The target is profilin from Scleractinia.

Target sequence: MESEENWSEFVKEHLFVGTILDGVIVLTKRGDSIYSCGNLQDLTQKYYAQFLVIFTTTSEEQDSAACQKGFILQTANDDQEIKYIIYSKNFCSVYAMSRHNRSGIIVCSLPYGVLIATYSFPCTSVKAIEIVENTCEQLRR

Starting nanobody, numbered sequentially along the chain: QVQLVESGGALVQPGGSLRLSCAASGFTVSKNNMRWYRQAPGKEREWVAGMEYIPGIISYEDSVKGRFTISRDDARNTVYLQMNSLKPEDTAVYYCNVYVDGEYWGQGTQVTVSS

The two are predicted to dock like this:
Amino acid sequence: MESEENWSEFVKEHLFVGTILDGVIVLTKRGDSIYSCGNLQDLTQKYYAQFLVIFTTTSEEQDSAACQKGFILQTANDDQEIKYIIYSKNFCSVYAMSRHNRSGIIVCSLPYGVLIATYSFPCTSVKAIEIVENTCEQLRR
Amino acid sequence: QVQLVESGGALVQPGGSLRLSCAASGFTVSKNNMRWYRQAPGKEREWVAGMEYIPGIISYEDSVKGRFTISRDDARNTVYLQMNSLKPEDTAVYYCNVYVDGEYWGQGTQVTVSS
Repeated sequence: MESEENWSEFVKEHLFVGTILDGVIVLTKRGDSIYSCGNLQDLTQKYYAQFLVIFTTTSEEQDSAACQKGFILQTANDDQEIKYIIYSKNFCSVYAMSRHNRSGIIVCSLPYGVLIATYSFPCTSVKAIEIVENTCEQLRR
Repeated sequence: QVQLVESGGALVQPGGSLRLSCAASGFTVSKNNMRWYRQAPGKEREWVAGMEYIPGIISYEDSVKGRFTISRDDARNTVYLQMNSLKPEDTAVYYCNVYVDGEYWGQGTQVTVSS
């Protein structure tokens, strides 16, 4: 569709999927995919809810339980499910890393859903976060 | 002063069509992220469609894809939502939304799809 082509150009120009980031998926609050690319292009729908539920917590106990669960998913680059440990969570952004810190996930809330981005070594968490947060700031306006 | 005024809501039979308008003042629609939301009785307000500031990015909630079309008329500073093949579950108050120096909403326009 015309809207998917426009997302593709936007993601390429602002998120650098294929050069810096590994993949991106954008979900609505209902859990439907608006756009996906890279190692998240064919992400199975069973993994979507965890990225939405993380922003619905209302207490410190709920936040702690959600962070302890982390994220579990199998990307196109993986032979099995990988657990990502959440090390930072605030009102609008969640950062997680795989067990050996070789790959990471950034989840940002948007007015209409969430954006999920993946990255892996040699991309650092600092670089990936900078790119994703700057882009999501535009999308949140 | 930023203002959004929705219009075009009506009672229509299933399968019918409506075009909603969102007249904007105090900012330029082509330079801002313009979005349509809807709220059915007893439900939370939900996103329906968006036309993002980055030119040509248009997105739709899955349940309206292929039936609804967002567009704009820059000369009139107005955003539209063309709604075709309407279903009873499309019944809601429809709101347009923008973030300029803060978040703004119109008063909404009622769409009712009923036989």

All structures here are modelled, so every effect on binding is a prediction rather than a measurement.

## R35W/I54Q/S59I

Relative to the starting nanobody, is the R35W/I54Q/S59I variant predicted to be a tighter or a looser binder?

Far tighter. The starting design has no reliable placement on profilin, whereas this variant settles on a site. In CDR1, Trp35 rests against target Pro111 and Tyr112 and hydrogen-bonds to the backbone of Arg141, the target's last residue. In CDR2, Gln54 meets target Phe10 and hydrogen-bonds to Gln138, while Ile59 lies against target Tyr112. The swaps arrive together, so none earns individual credit here. All carry forward into the template, the best design so far, on which each new variant is built.

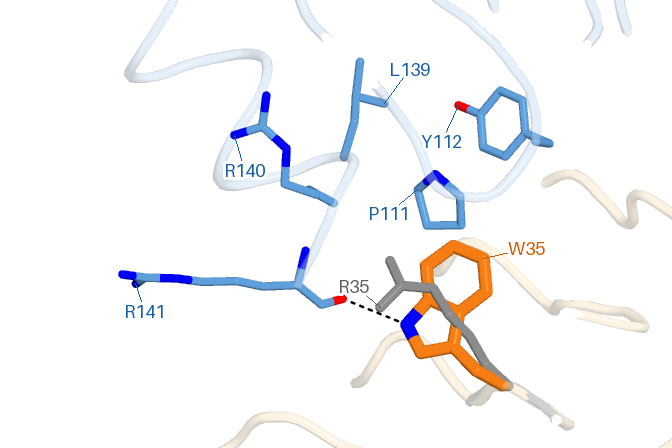
R35W is shown near target Pro111, Tyr112 and Arg141, with the old binder laid onto the new pose, the old side chain gray, the new one orange and target residues blue. The close-ups each come from a single predicted structure, whose polar contacts are dashed; some don't hold up in repeat predictions, and the text doesn't count them.

## G56I

Is the G56I variant predicted to be a poorer binder than the template?

Yes, a poorer one. Ile56 keeps glycine's backbone hydrogen bond to target Asn6, and binder Ile57 gains contact with that residue. However, binder Pro55 loses its backbone bond to Asn6, and binder Gln54 lets go of target Phe10 and Gln138. The branched side chain may reshape CDR2 at its neighbours' expense. Gly56 stays.

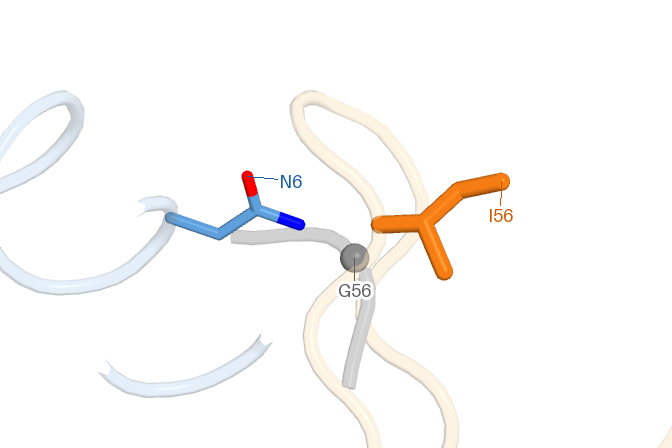
G56I is shown beside target Asn6.

## E52D/P55I/I59T

What is E52D/P55I/I59T likely to do to binding?

It is predicted to diminish it greatly, and the template stands. In the template's CDR2, Glu52 hydrogen-bonds to target Tyr112 and touches both it and Leu139. Binder Pro55 nestles among target Asn6, Trp7, Phe10 and Leu139, and binder Ile59 also leans on Tyr112. The variant has no dependable pose. Aspartate's shorter reach, a changed loop shape or threonine's polarity could each contribute.

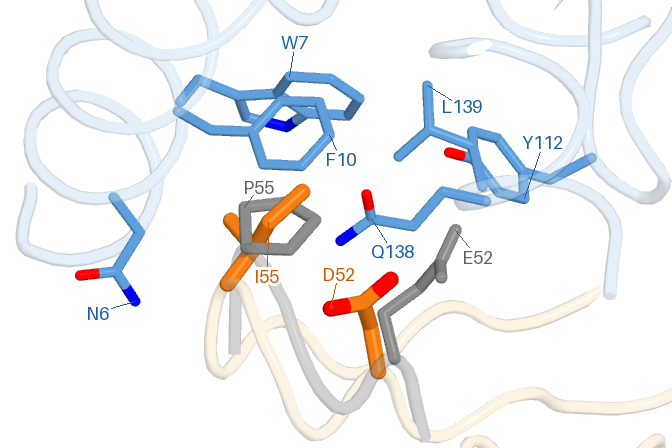
P55I and E52D are laid onto the template's pose near target Trp7, Phe10, Tyr112 and Leu139.

## N33F/E52V/Y99I

Is N33F/E52V/Y99I an upgrade over the template for predicted binding?

No, it is a steep downgrade and is dropped. The template's Asn33, in CDR1, hydrogen-bonds to the backbone of target Gln138 and Arg141. Both Asn33 and Tyr99, in CDR3, also lie against that arginine. The variant cannot be placed reliably. Phenylalanine and valine cannot reproduce the side-chain hydrogen bonds of binder Asn33 and Glu52, and isoleucine lacks tyrosine's flat ring, but these possible costs cannot be separated.

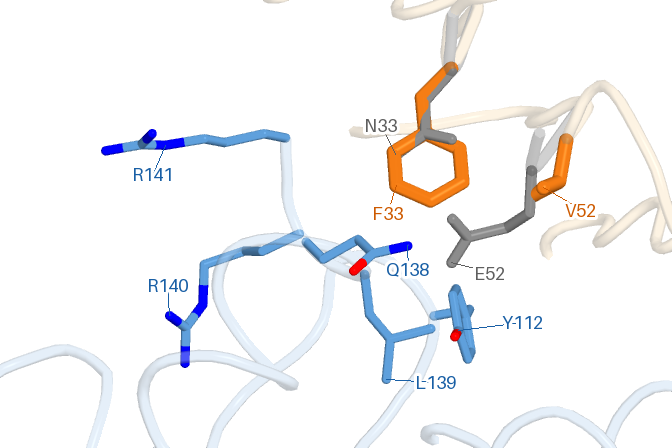
N33F and E52V are laid onto the template's pose near target Tyr112 and Gln138 through Arg141.

## W35E/I57V/Y99N

Would the W35E/I57V/Y99N variant be expected to bind less well than the template?

Yes, less well, so it is set aside. The nanobody adopts a different pose. Binder position 35 leaves target Pro111, Tyr112 and Arg141 to touch His100 and hydrogen-bond to the Asn101 backbone. Position 57, in CDR2, trades target Ser3 and Trp7 for Tyr87 and Met97, and position 99 leaves target Arg141 and only grazes Arg102. The smaller side chains may offer too little to hold the original site.

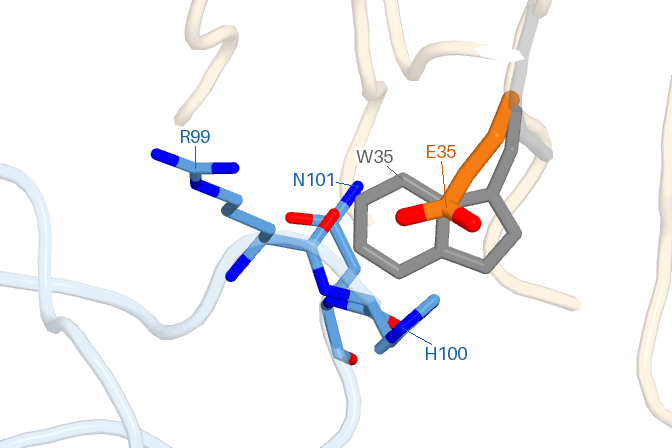
W35E is shown near target Arg99, His100 and Asn101, with the old binder laid onto the new pose.

## P55H/G56N

Compared with the template, is P55H/G56N modelled as a tighter or a looser binder?

Much looser, and neither swap is kept. In the template, both residues bond to target Asn6 through their backbones, while the variant finds no convincing position. The polar histidine ring may fit poorly beside target Trp7 and Phe10, although replacing glycine could also matter.

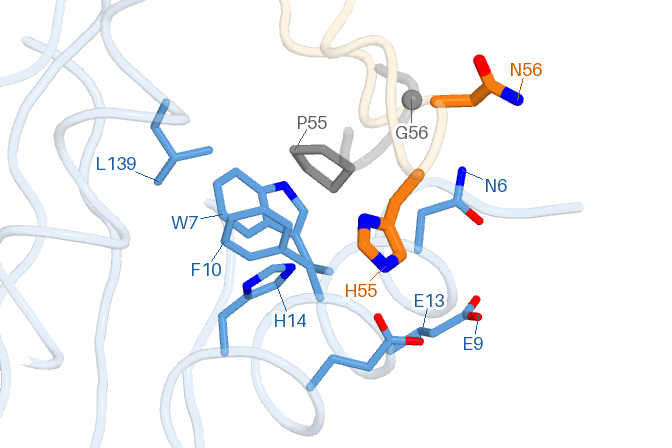
P55H and G56N are shown with target Asn6, Trp7, Glu9, Phe10, Glu13 and His14.

## N33E

Is N33E computed to be a poorer binder than the template?

Yes, far poorer, so Asn33 remains. Its contacts with target Gln138 and Arg141 give way to an uncertain pose. An acid might seem a good partner for arginine, but asparagine's hydrogen bonds go to the target's backbone. Glutamate is longer and cannot donate such bonds when charged, which may explain the loss.

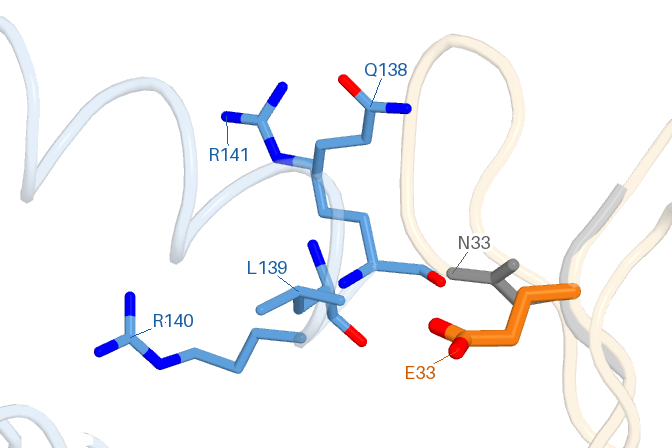
N33E is laid onto the template's pose beside target Gln138 through Arg141.

## E52D/P55L/Y99R

What effect is E52D/P55L/Y99R likely to have on binding?

The prediction is a sharp decline, leaving the template unchanged. No clear binding mode emerges. Binder Asp52 may fall short of target Tyr112, Leu55 may crowd target Trp7 and Phe10, and Arg99 would put a positive charge where tyrosine lay against target Arg141. Any of these could be responsible.

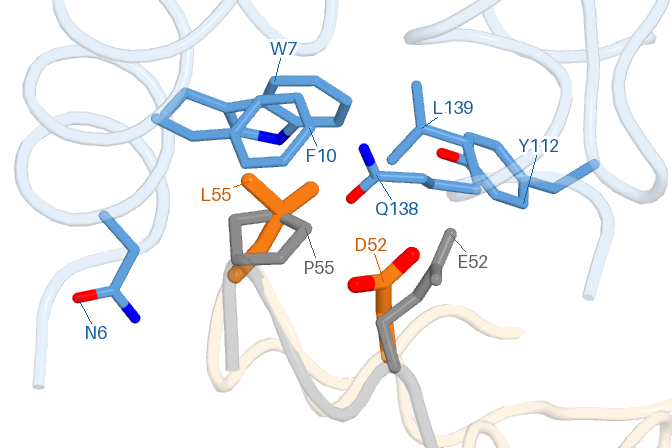
P55L and E52D are shown with target Asn6, Trp7, Phe10 and Tyr112.

## N33L

Is N33L a predicted upgrade over the template?

No, it is a large downgrade and is not kept. The pose becomes unreliable. Leucine is close to asparagine in shape but has no amide to bond with the backbone of target Gln138 and Arg141. Together with N33E, this suggests that filling the space is not enough and that hydrogen bonding matters here.

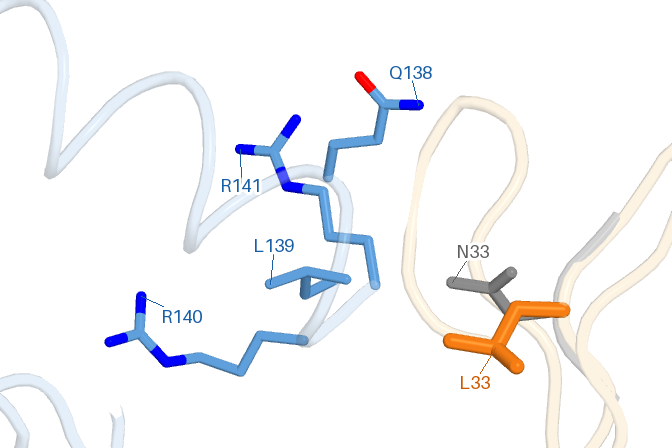
N33L is laid onto the template's pose next to target Gln138 through Arg141.

## I59T

Would I59T be expected to bind less well than the template?

Yes, much less well, and Ile59 stays. Isoleucine presses against target Tyr112, whereas the threonine variant has no settled placement. Both side chains branch near the backbone, but threonine is smaller and carries a hydroxyl, so the aromatic ring seems to need a more hydrophobic partner.

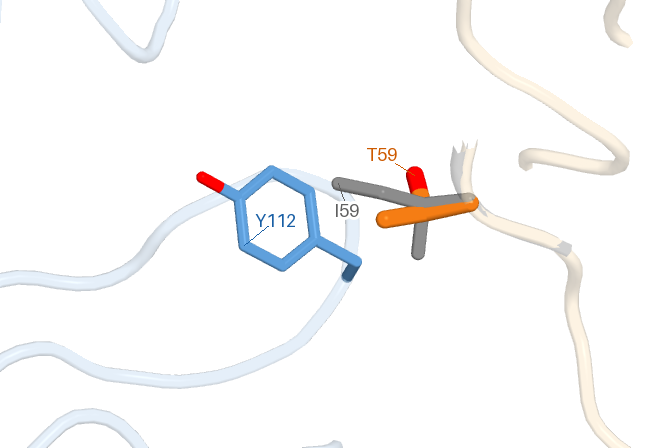
I59T is laid onto the template's pose beside target Tyr112.

## N33H/Y99F

Relative to the template, is N33H/Y99F predicted to bind more tightly or more loosely?

Far more loosely, so both swaps are discarded. The original residues both touch target Arg141, and the variant lacks a trustworthy pose. Histidine can form hydrogen bonds, but perhaps not with asparagine's geometry. That fits the other swaps at binder position 33, though losing the Tyr99 hydroxyl may contribute.

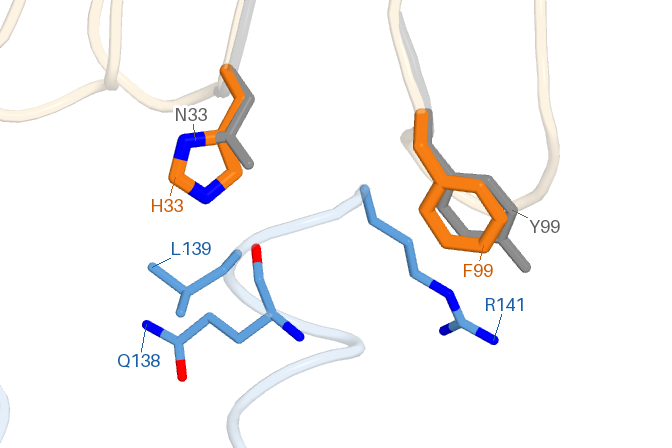
N33H and Y99F are laid onto the template's pose near target Gln138, Leu139 and Arg141.

## N33V/I59W

Is N33V/I59W modelled as a poorer binder than the template?

Yes, much poorer, and the template holds. The nanobody shifts to another pose. Val33 touches target Asn101 instead of Gln138 and Arg141, and Trp59 meets target Tyr87 instead of Tyr112. The missing amide, tryptophan's bulk or both may disfavor the original arrangement.

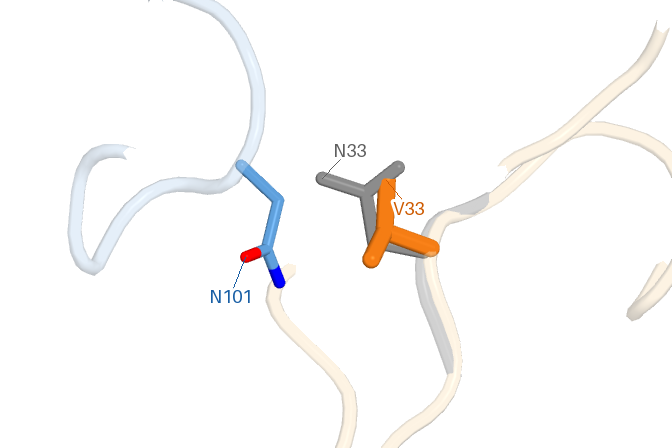
N33V is shown beside target Asn101, with the old binder laid onto the new pose.

## P55G/G56L

What is P55G/G56L likely to do to binding?

It is expected to weaken it severely and is not carried forward. The variant's position on profilin is unresolved. Glycine has no side chain to replace proline's contact with target Trp7, Phe10 and Leu139, and it may loosen the loop. Binder Leu56 could also disturb the backbone that bonds to target Asn6.

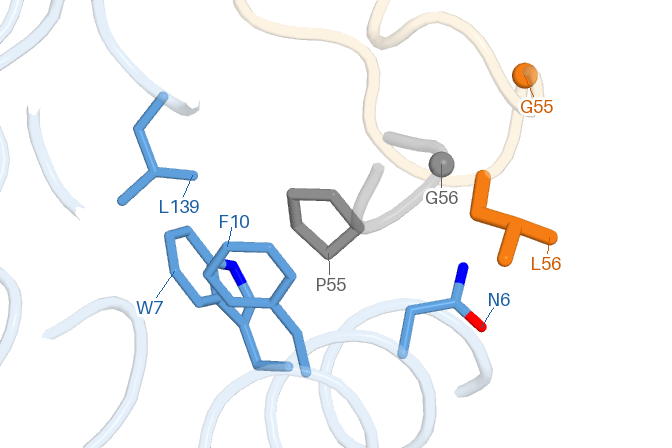
P55G and G56L are laid onto the template's pose near target Asn6, Trp7, Phe10 and Leu139.

## P55N

For computed binding, is P55N an upgrade over the template?

No, it is a major downgrade, so Pro55 is retained. This swap alone leaves the nanobody without a reliable pose. Target Trp7, Phe10 and Leu139 form a hydrophobic patch that probably suits a polar amide poorly. Proline's rigidity is lost too, and this variant cannot distinguish the two effects.

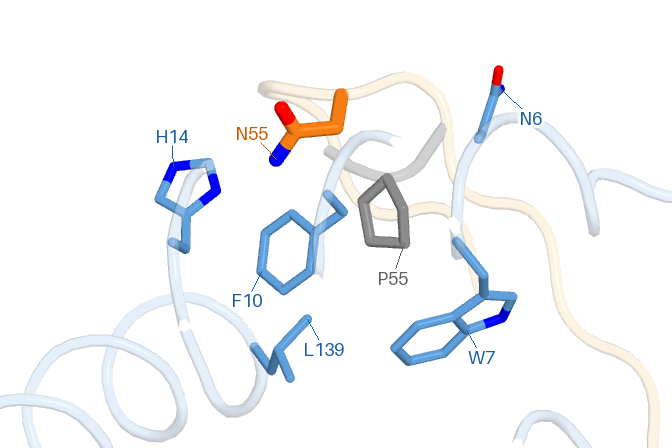
P55N is shown with target Asn6, Trp7, Phe10, His14 and Leu139.

## Q54T

Would Q54T be predicted to bind less well than the template?

Yes, far less well, and Gln54 is kept. Glutamine lies along target Phe10 while hydrogen-bonding to Gln138, but with threonine no pose is well supported. Threonine is also polar, yet probably too short to span the two target helices that carry these residues.

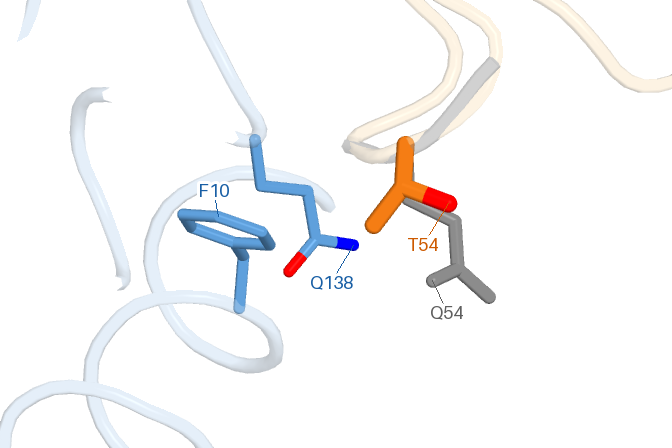
Q54T is shown with target Phe10 and Gln138.

## W35R

Relative to the template, is W35R expected to be a tighter or a looser binder?

Tighter, and it becomes the template. The restored Arg35 keeps tryptophan's contact with target Pro111 and its bond to the Arg141 backbone. It gives up target Tyr112 but adds bonds to the backbone of Leu139 and Arg140. Arginine's positive, hydrogen-donating tip plausibly suits the carbonyls exposed at the end of a helix.

The gain comes despite losses elsewhere: binder Asn33 no longer bonds to target Gln138, and binder Glu52 loses its bond to target Tyr112 and its contact with Leu139. The reversal also implies that the first variant's improvement comes from I54Q, S59I or both.

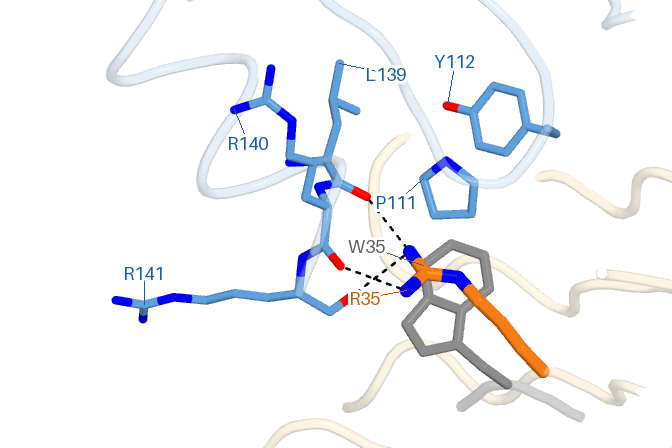
W35R is shown with target Pro111, Tyr112 and Leu139 through Arg141.

## P55V/G56R

Is P55V/G56R predicted to be a poorer binder than the template that now carries Arg35?

No, it is a better one, and both swaps are kept. Val55 covers target Asn6, Trp7 and Phe10 as proline does, suggesting that a compact nonpolar side chain can serve without the ring. Arg56 retains the backbone bond to target Asn6, adds packing and further hydrogen bonding there, and forms a salt bridge with target Glu9. Binder Gln54 also gains packing against target Gln138 and a bond to its backbone. The new contacts point toward Arg56, but neither swap is tested alone.

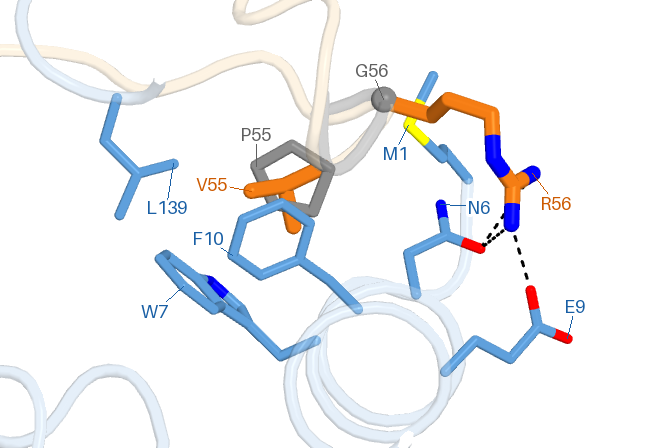
P55V and G56R are shown with target Asn6, Trp7, Glu9 and Phe10.

## The best design

Which design comes out on top?

It is the starting nanobody with I54Q/P55V/G56R/S59I, predicted to bind far better than the start through a confidently modelled interface.

Final sequence: QVQLVESGGALVQPGGSLRLSCAASGFTVSKNNMRWYRQAPGKEREWVAGMEYQVRIIIYEDSVKGRFTISRDDARNTVYLQMNSLKPEDTAVYYCNVYVDGEYWGQGTQVTVSS

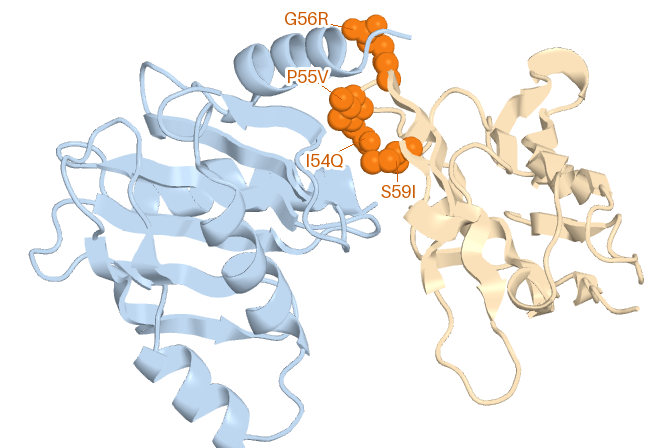
The final complex is shown with the target pale blue, the binder pale orange and the side chains that differ from the start as orange spheres.

## What this profilin wants

What do the predictions favor in a binder?

At the target's C-terminal end, they favor hydrogen bonds to the backbone from Gln138 through Arg141. Binder Asn33, Arg35 and Gln54 supply these, while Tyr99 rests against target Arg141.

Along the target's N-terminal helix, they favor compact nonpolar side chains: proline or valine at binder position 55 against Trp7 and Phe10, with Ile57 against target Ser3 and Trp7. Alongside Val55, a long, positive Arg56 reaches target Asn6 and Glu9.

Around target Tyr112, they favor hydrophobic cover from binder Ile59, which also touches target Ile34 in the final design. Binder Glu52 and framework Trp47 lie against the same tyrosine, though neither is tested alone. Framework Asp62 touches target Arg30 but sits near the like-charged Asp32, with an untested effect.

The predictions argue against replacing binder Asn33, shortening Gln54, putting a polar residue at position 55 or 59, or placing isoleucine at position 56.